A nanobody against the antitoxin HigA

Recognizing a surface of mixed character is a problem of fit and compensation: nonpolar groups need close partners, while polar groups that lose water need something in return. The target here, a HigA family addiction module antitoxin from Pseudomonadota, presents such a surface, with leucines and phenylalanines among charged side chains and exposed backbone. The binder is a nanobody of 116 residues.

The target sequence, possibly one domain of the protein, is: MTSLQVPVHPGEILKHEFLDELGLSAGRLARHIHVPRTRIERLVKEETSMTVDTATRLSKAFGTSVEFWINL

The starting nanobody is: QVQLQESGGGLVQAGGSLRLSCAASGNTSSILYVGWYRQAPGKEREFVAGILGDLTLYADSVKGRFTISRDNAKNTVYLQMNSLKPEDTAVYYCAAKLRGSLNLYWGQGTQVTVSS

The two are predicted to dock like this:
Amino acid sequence: MTSLQVPVHPGEILKHEFLDELGLSAGRLARHIHVPRTRIERLVKEETSMTVDTATRLSKAFGTSVEFWINL
Amino acid sequence: QVQLQESGGGLVQAGGSLRLSCAASGNTSSILYVGWYRQAPGKEREFVAGILGDLTLYADSVKGRFTISRDNAKNTVYLQMNSLKPEDTAVYYCAAKLRGSLNLYWGQGTQVTVSS
Repeated sequence: MTSLQVPVHPGEILKHEFLDELGLSAGRLARHIHVPRTRIERLVKEETSMTVDTATRLSKAFGTSVEFWINL
Repeated sequence: QVQLQESGGGLVQAGGSLRLSCAASGNTSSILYVGWYRQAPGKEREFVAGILGDLTLYADSVKGRFTISRDNAKNTVYLQMNSLKPEDTAVYYCAAKLRGSLNLYWGQGTQVTVSS
């Protein structure tokens, strides 16, 4: 996106457009994609950045591209 | 796009069972997730159960009583509802999330009424 918009942290998208909407908890997602629960929790709280490893795992889980998560 | 049609609702006595069906048509290969939601009169729509790939998800209020399943050959997701209670009375909606989309696509809903 090249418009004049406030950047959205990828954790916000993960929480609101995926976890909350689908009834999926951070812990349940973490177990599903084989990462520590705290990795997903910190991402949702916007305390850490999206990593390539996490983006790759989320892309497989949700059918997105890796670039969707990285370029947010 | 995708179209969703719910069926299987009706009137049932408490303790009984119903099976809801959510039949999908259109671009069904794009479906990532199917969920069941319900809305009782005067209440907000709430999550009931969902299936994301092989992962099944349940609201605490229905865990152990409801089972979600999928028949890919028929492009249909089922909600088996056992041990029904009057508080399960609601319009039940199925919804789908497509790959790469931020939006849910909703069915028209089917009424479930549980009498005491």

Residues are numbered sequentially along each chain, without an antibody numbering scheme. All structures here are modelled, and every verdict on binding is a prediction drawn from them, not a measurement. Each candidate is compared with the parent, the best design so far, and swaps always refer to the nanobody.

L55F is likely a large setback for predicted binding. The parent's L55, in CDR2, rests against H32 on a target helix, but with phenylalanine the model finds no reliable arrangement of the complex. A rigid ring may be too bulky here, and leucine stays.

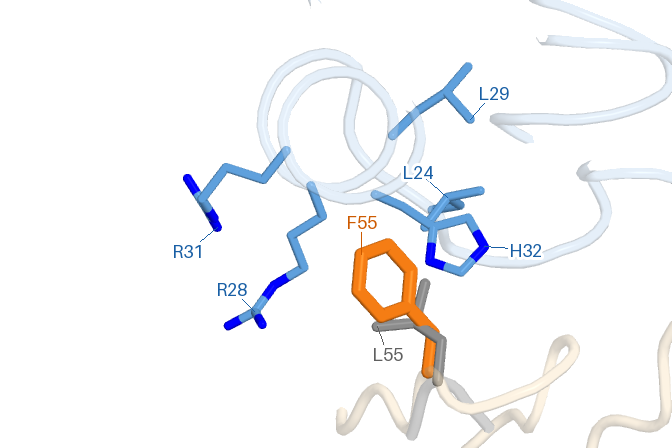
L55F near target R28, R31 and H32, with the old side chain gray, the new one orange and target residues blue. These views use one predicted model apiece and draw its polar contacts as dashes; the text follows the consensus of the predictions, so the two can differ.

With L57I, the nanobody is predicted to bind more tightly. Both side chains at this CDR2 position lie against L24 in a target loop, so the contacts do not explain the gain. Isoleucine branches closer to the backbone and may simply fit better. This candidate becomes the parent.

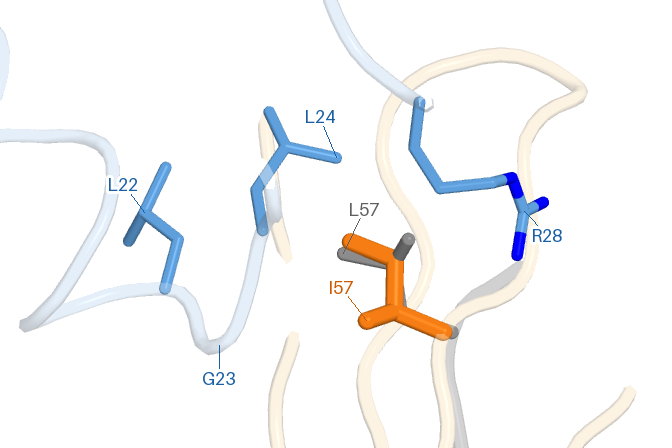
L57I beside target L22, G23, L24 and R28.

S101K presumably leaves the nanobody on par with the parent in modelled binding. Neither serine nor lysine at this CDR3 position keeps a steady hold on the target, so the added charge seems to find no partner. The swap is not kept.

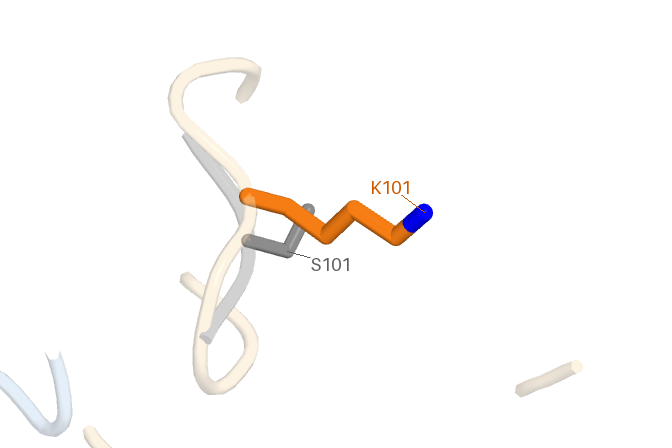
S101K, with no target residue near enough to draw.

K97L appears to impair predicted binding severely. The parent's K97, in CDR3, lies against target F18 and L22 and forms a salt bridge with target E21. Leucine offers nonpolar surface without the charge or the reach, and no dependable complex emerges. One or both may matter in this parent, which keeps its lysine.

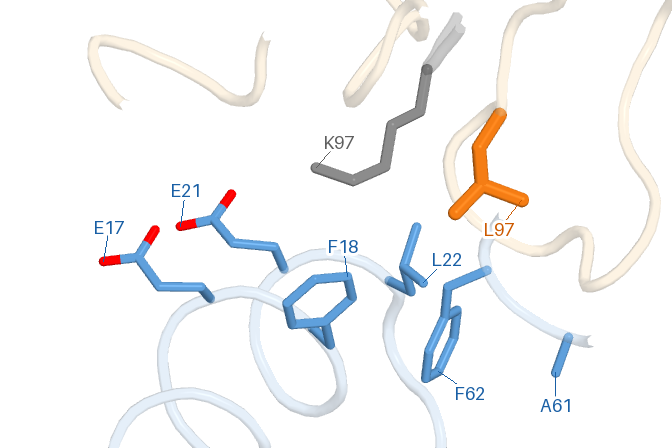
K97L among target F18, E21, L22 and F62.

T56L is likely a wash in predicted affinity. Position 56 of CDR2 hydrogen bonds to target R28 through its backbone, which leucine does just as threonine did. The parent is unchanged.

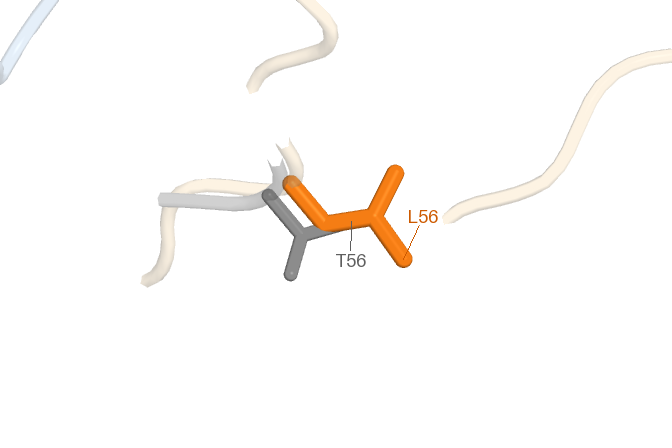
T56L, with no target residue close enough to be shown.

With L102Y, the nanobody is expected to bind far more loosely. The parent's L102, in CDR3, nestles against the rings of target F18 and F68, whereas the tyrosine variant has no trustworthy placement. Either its bulk or its hydroxyl could be at fault, and the swap is dropped.

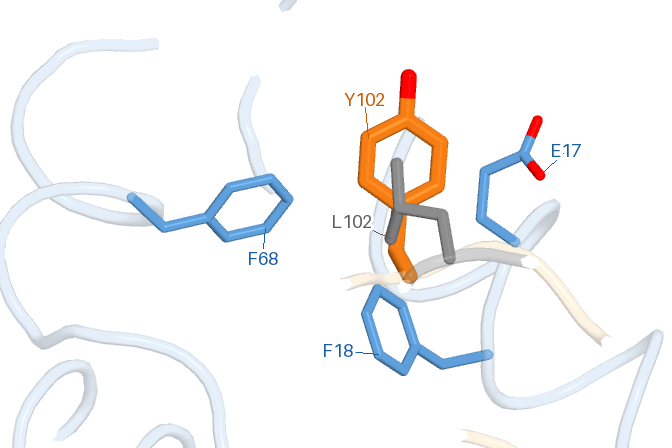
L102Y beside target E17, F18 and F68.

L102F presumably makes the nanobody far inferior to the parent in computed binding. Again the leucine's contact with target F18 and F68 gives way to an uncertain complex. Since phenylalanine has no hydroxyl, the size or shape of the ring is the likelier trouble in both cases. Leucine remains.

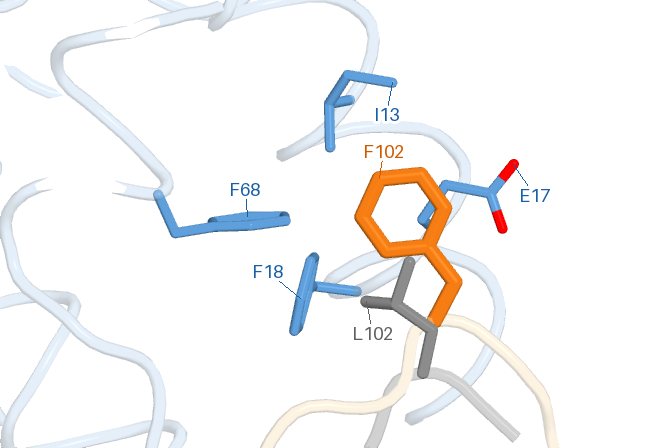
L102F among target I13, E17, F18 and F68.

L32V/T56L/G100L appears to improve predicted binding. In CDR1, V32 only grazes target F62 and G63, where leucine sat firmly against F62. L56 preserves the backbone bond to target R28. In CDR3, L100 keeps the glycine's backbone-to-backbone hydrogen bond with target G63 and adds side-chain contact with target T64. That added surface is a plausible source of the gain, and T56L alone was neutral, but the contributions cannot be separated. All three swaps pass into the new parent.

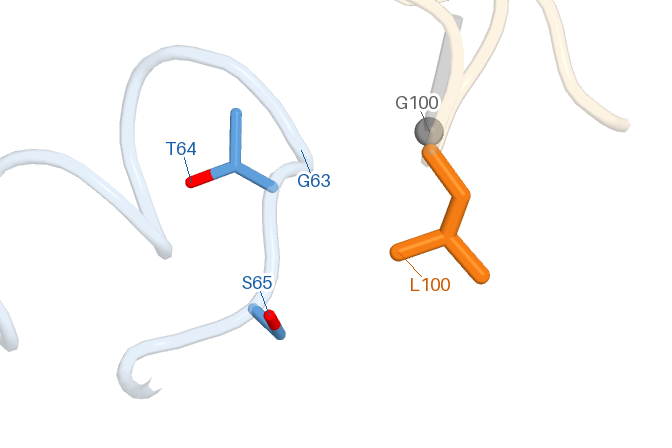
G100L beside target G63, T64 and S65.

K97L, made on this new parent, is likely a large setback for modelled binding. Here the lysine lies against target F18 and L22 without the salt bridge. Leucine merely brushes target F62, and the nanobody's L102 loses its contact with target F18. The effect thus seems to involve packing across CDR3 and not charge alone. The swap is rejected.

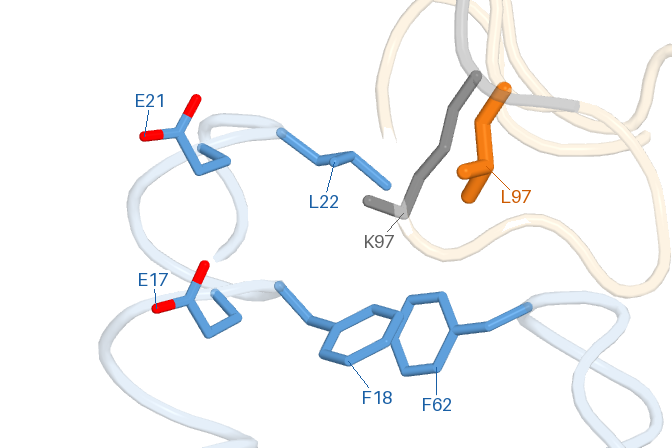
K97L near target E17, F18, E21, L22 and F62.

With L56E/I57L/N103G, the nanobody is predicted to bind more loosely. E56 retains the backbone bond to target R28 but gains no salt bridge with it. L57 meets target L24 as isoleucine did, and also R28. G103 in CDR3 skims target E17 and E21, where asparagine had no steady contact, and the nanobody's V32 settles against target F62. These added contacts do not explain the decline. Undoing the earlier L57I may contribute, though it is not isolated here, and the parent stands.

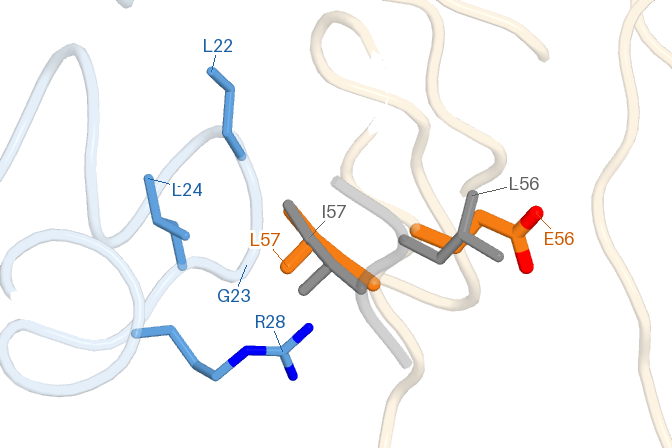
I57L and L56E near target L22, G23, L24 and R28.

L52I/I57M/L100Q presumably leaves the nanobody far below the parent in predicted affinity. In the parent, L52 of CDR2 leans on target F62, I57 on target L24, and L100 on target T64 while bonding to the backbone of G63. The candidate gives no credible complex. With two nonpolar contacts reshaped and a third made polar, no single swap can be blamed, and none is kept.

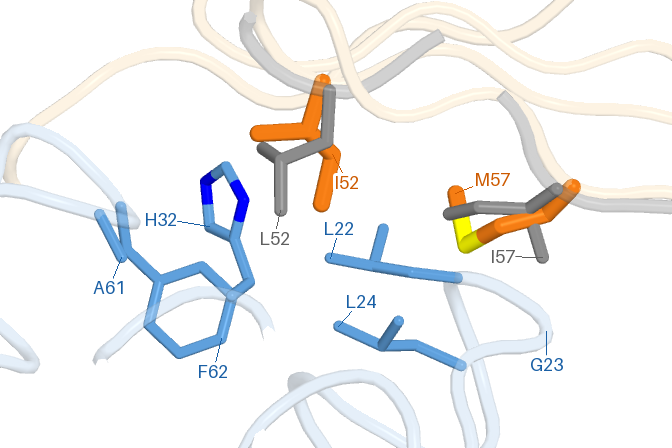
L52I and I57M with target L22, L24, H32 and F62.

K97R/L100N/L102Q appears to impair computed binding greatly. R97 hydrogen bonds to the backbone of target E17 and still meets F18, but leaves L22, which the nanobody's L52 now touches. N100 keeps the backbone bond to target G63 and trades contact with T64 for a hydrogen bond to the backbone of S65. Q102 holds target F68 but loses F18. The new hydrogen bonds may fail to repay the lost nonpolar contact and the cost of stripping water from polar groups. The parent is retained.

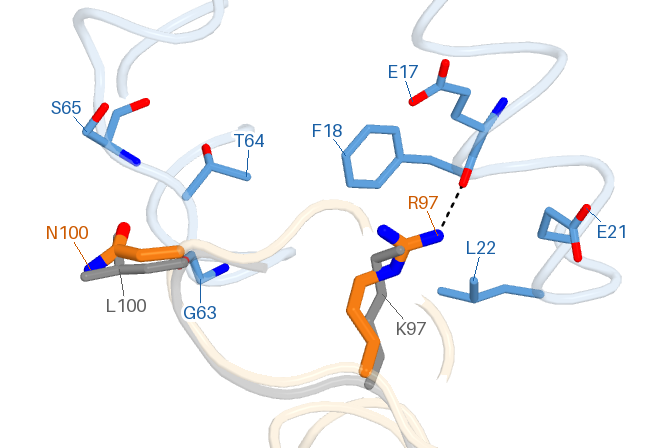
K97R and L100N with target E17, F18, L22, G63, T64 and S65.

S30A is likely a wash for predicted binding. This CDR1 position has no lasting contact with the target as either serine or alanine, so the hydroxyl seems dispensable. The swap is not carried forward.

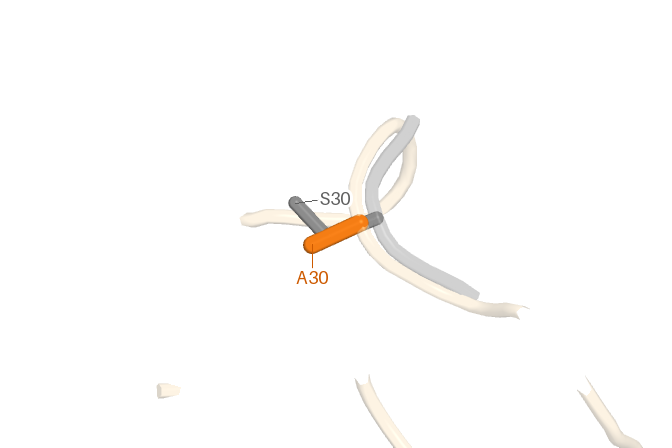
S30A, with no target residue within drawing distance.

With Y33F/L52V/L56G, the nanobody is expected to bind much more loosely. The parent sets Y33 of CDR1 against target L22, L52 against target F62, and the backbone of L56 toward target R28. The candidate cannot be placed with confidence. It removes a hydroxyl, shortens a nonpolar side chain and adds backbone flexibility, any of which could be costly. All three are discarded.

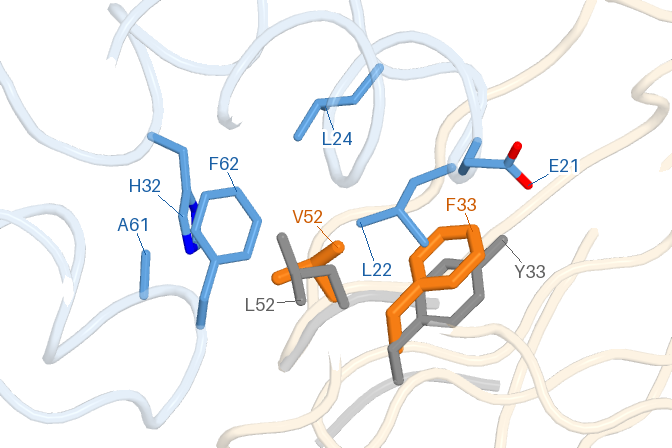
L52V and Y33F among target E21, L22, L24 and F62.

V34T presumably matches the parent in modelled affinity. Threonine is close to valine in shape, and neither engages the target steadily from this CDR1 position. Valine stays.

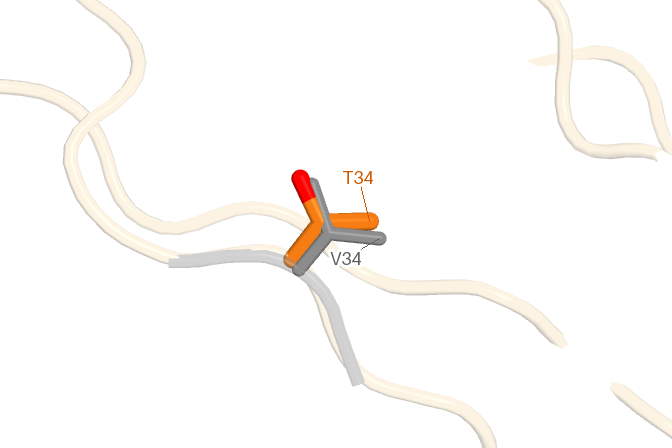
V34T, with no target residue close enough to appear.

G53D/K97L/L102V appears to improve predicted binding. D53 in CDR2, like the glycine before it, makes no steady target contact. L97 touches target F18, L22 and F62 only lightly, where lysine lay firmly against the first two. V102 preserves the leucine's contacts with target F18 and F68, and the nanobody's I57 gains contact with target G23. K97L alone was very costly on this same parent, so its effect depends on its company. Perhaps the smaller valine lets CDR3 accommodate L97, although a role for D53 cannot be excluded. The three swaps together make the new parent.

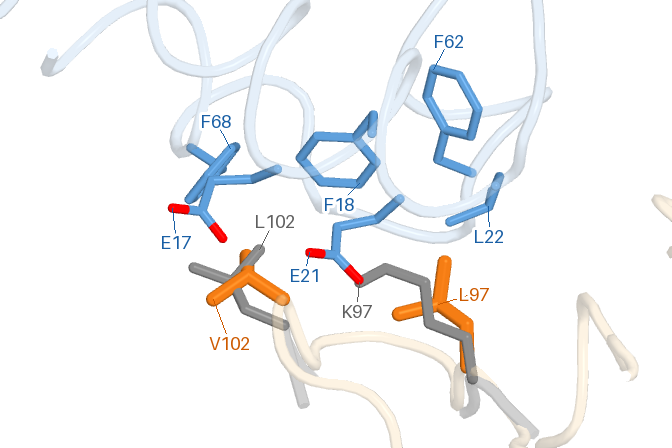
L102V and K97L among target F18, L22, F62 and F68.

Y33F/L52M/L97I is likely a large setback for computed binding. In the parent, Y33 rests on target L22 and L52 on target F62, while L97 lightly touches both of these and F18. The candidate yields no reliable complex. Each swap is chemically modest, which suggests a demanding fit without identifying the cause. None is kept.

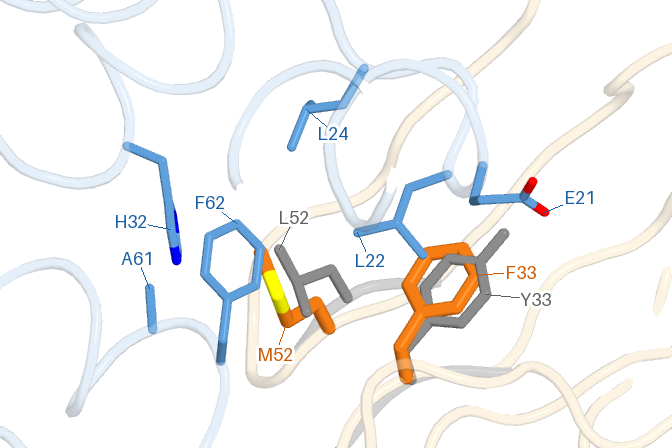
L52M and Y33F near target E21, L22, L24 and F62.

The best design overall is the candidate made with G53D/K97L/L102V, which differs from the start by L32V/G53D/T56L/L57I/K97L/G100L/L102V. It is predicted to bind far better than the starting nanobody, and its interface is modelled with confidence.

Its sequence is: QVQLQESGGGLVQAGGSLRLSCAASGNTSSIVYVGWYRQAPGKEREFVAGILDDLLIYADSVKGRFTISRDNAKNTVYLQMNSLKPEDTAVYYCAALLRLSVNLYWGQGTQVTVSS

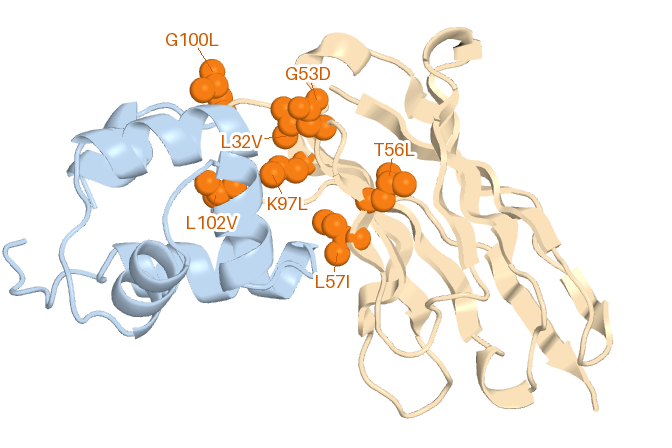
The whole final complex, with the target pale blue, the nanobody pale orange and side chains that differ from the start as orange spheres.

The predictions favor a binder that covers this target's nonpolar residues with closely fitted side chains, largely aliphatic ones. On the nanobody, that means leucine at 55 against target H32, isoleucine at 57 against target G23 and L24, and a compact side chain at 102 against target F18 and F68. Leucine at 100 lies along target T64 and S65, next to the nanobody's R99 on target G63. The nanobody's Y33 and framework F47 cover target L22, and its L52 covers target F62. Y33 and L52 are best left alone, though they were changed only alongside other swaps.

The favored hydrogen bonds all involve backbone: framework Y37 to the main chain of target E21, the main chain of nanobody position 56 to target R28, and that of position 100 to the main chain of target G63. A salt bridge to target E21 is not required, but leucine in place of the nanobody's K97 is favored only together with G53D and L102V. The predictions argue against aromatic rings at nanobody positions 55 and 102 and, less directly, against polar side chains at 100 and 102. The swaps tried at 30, 34 and 101, which make no steady target contact, offer no predicted gain.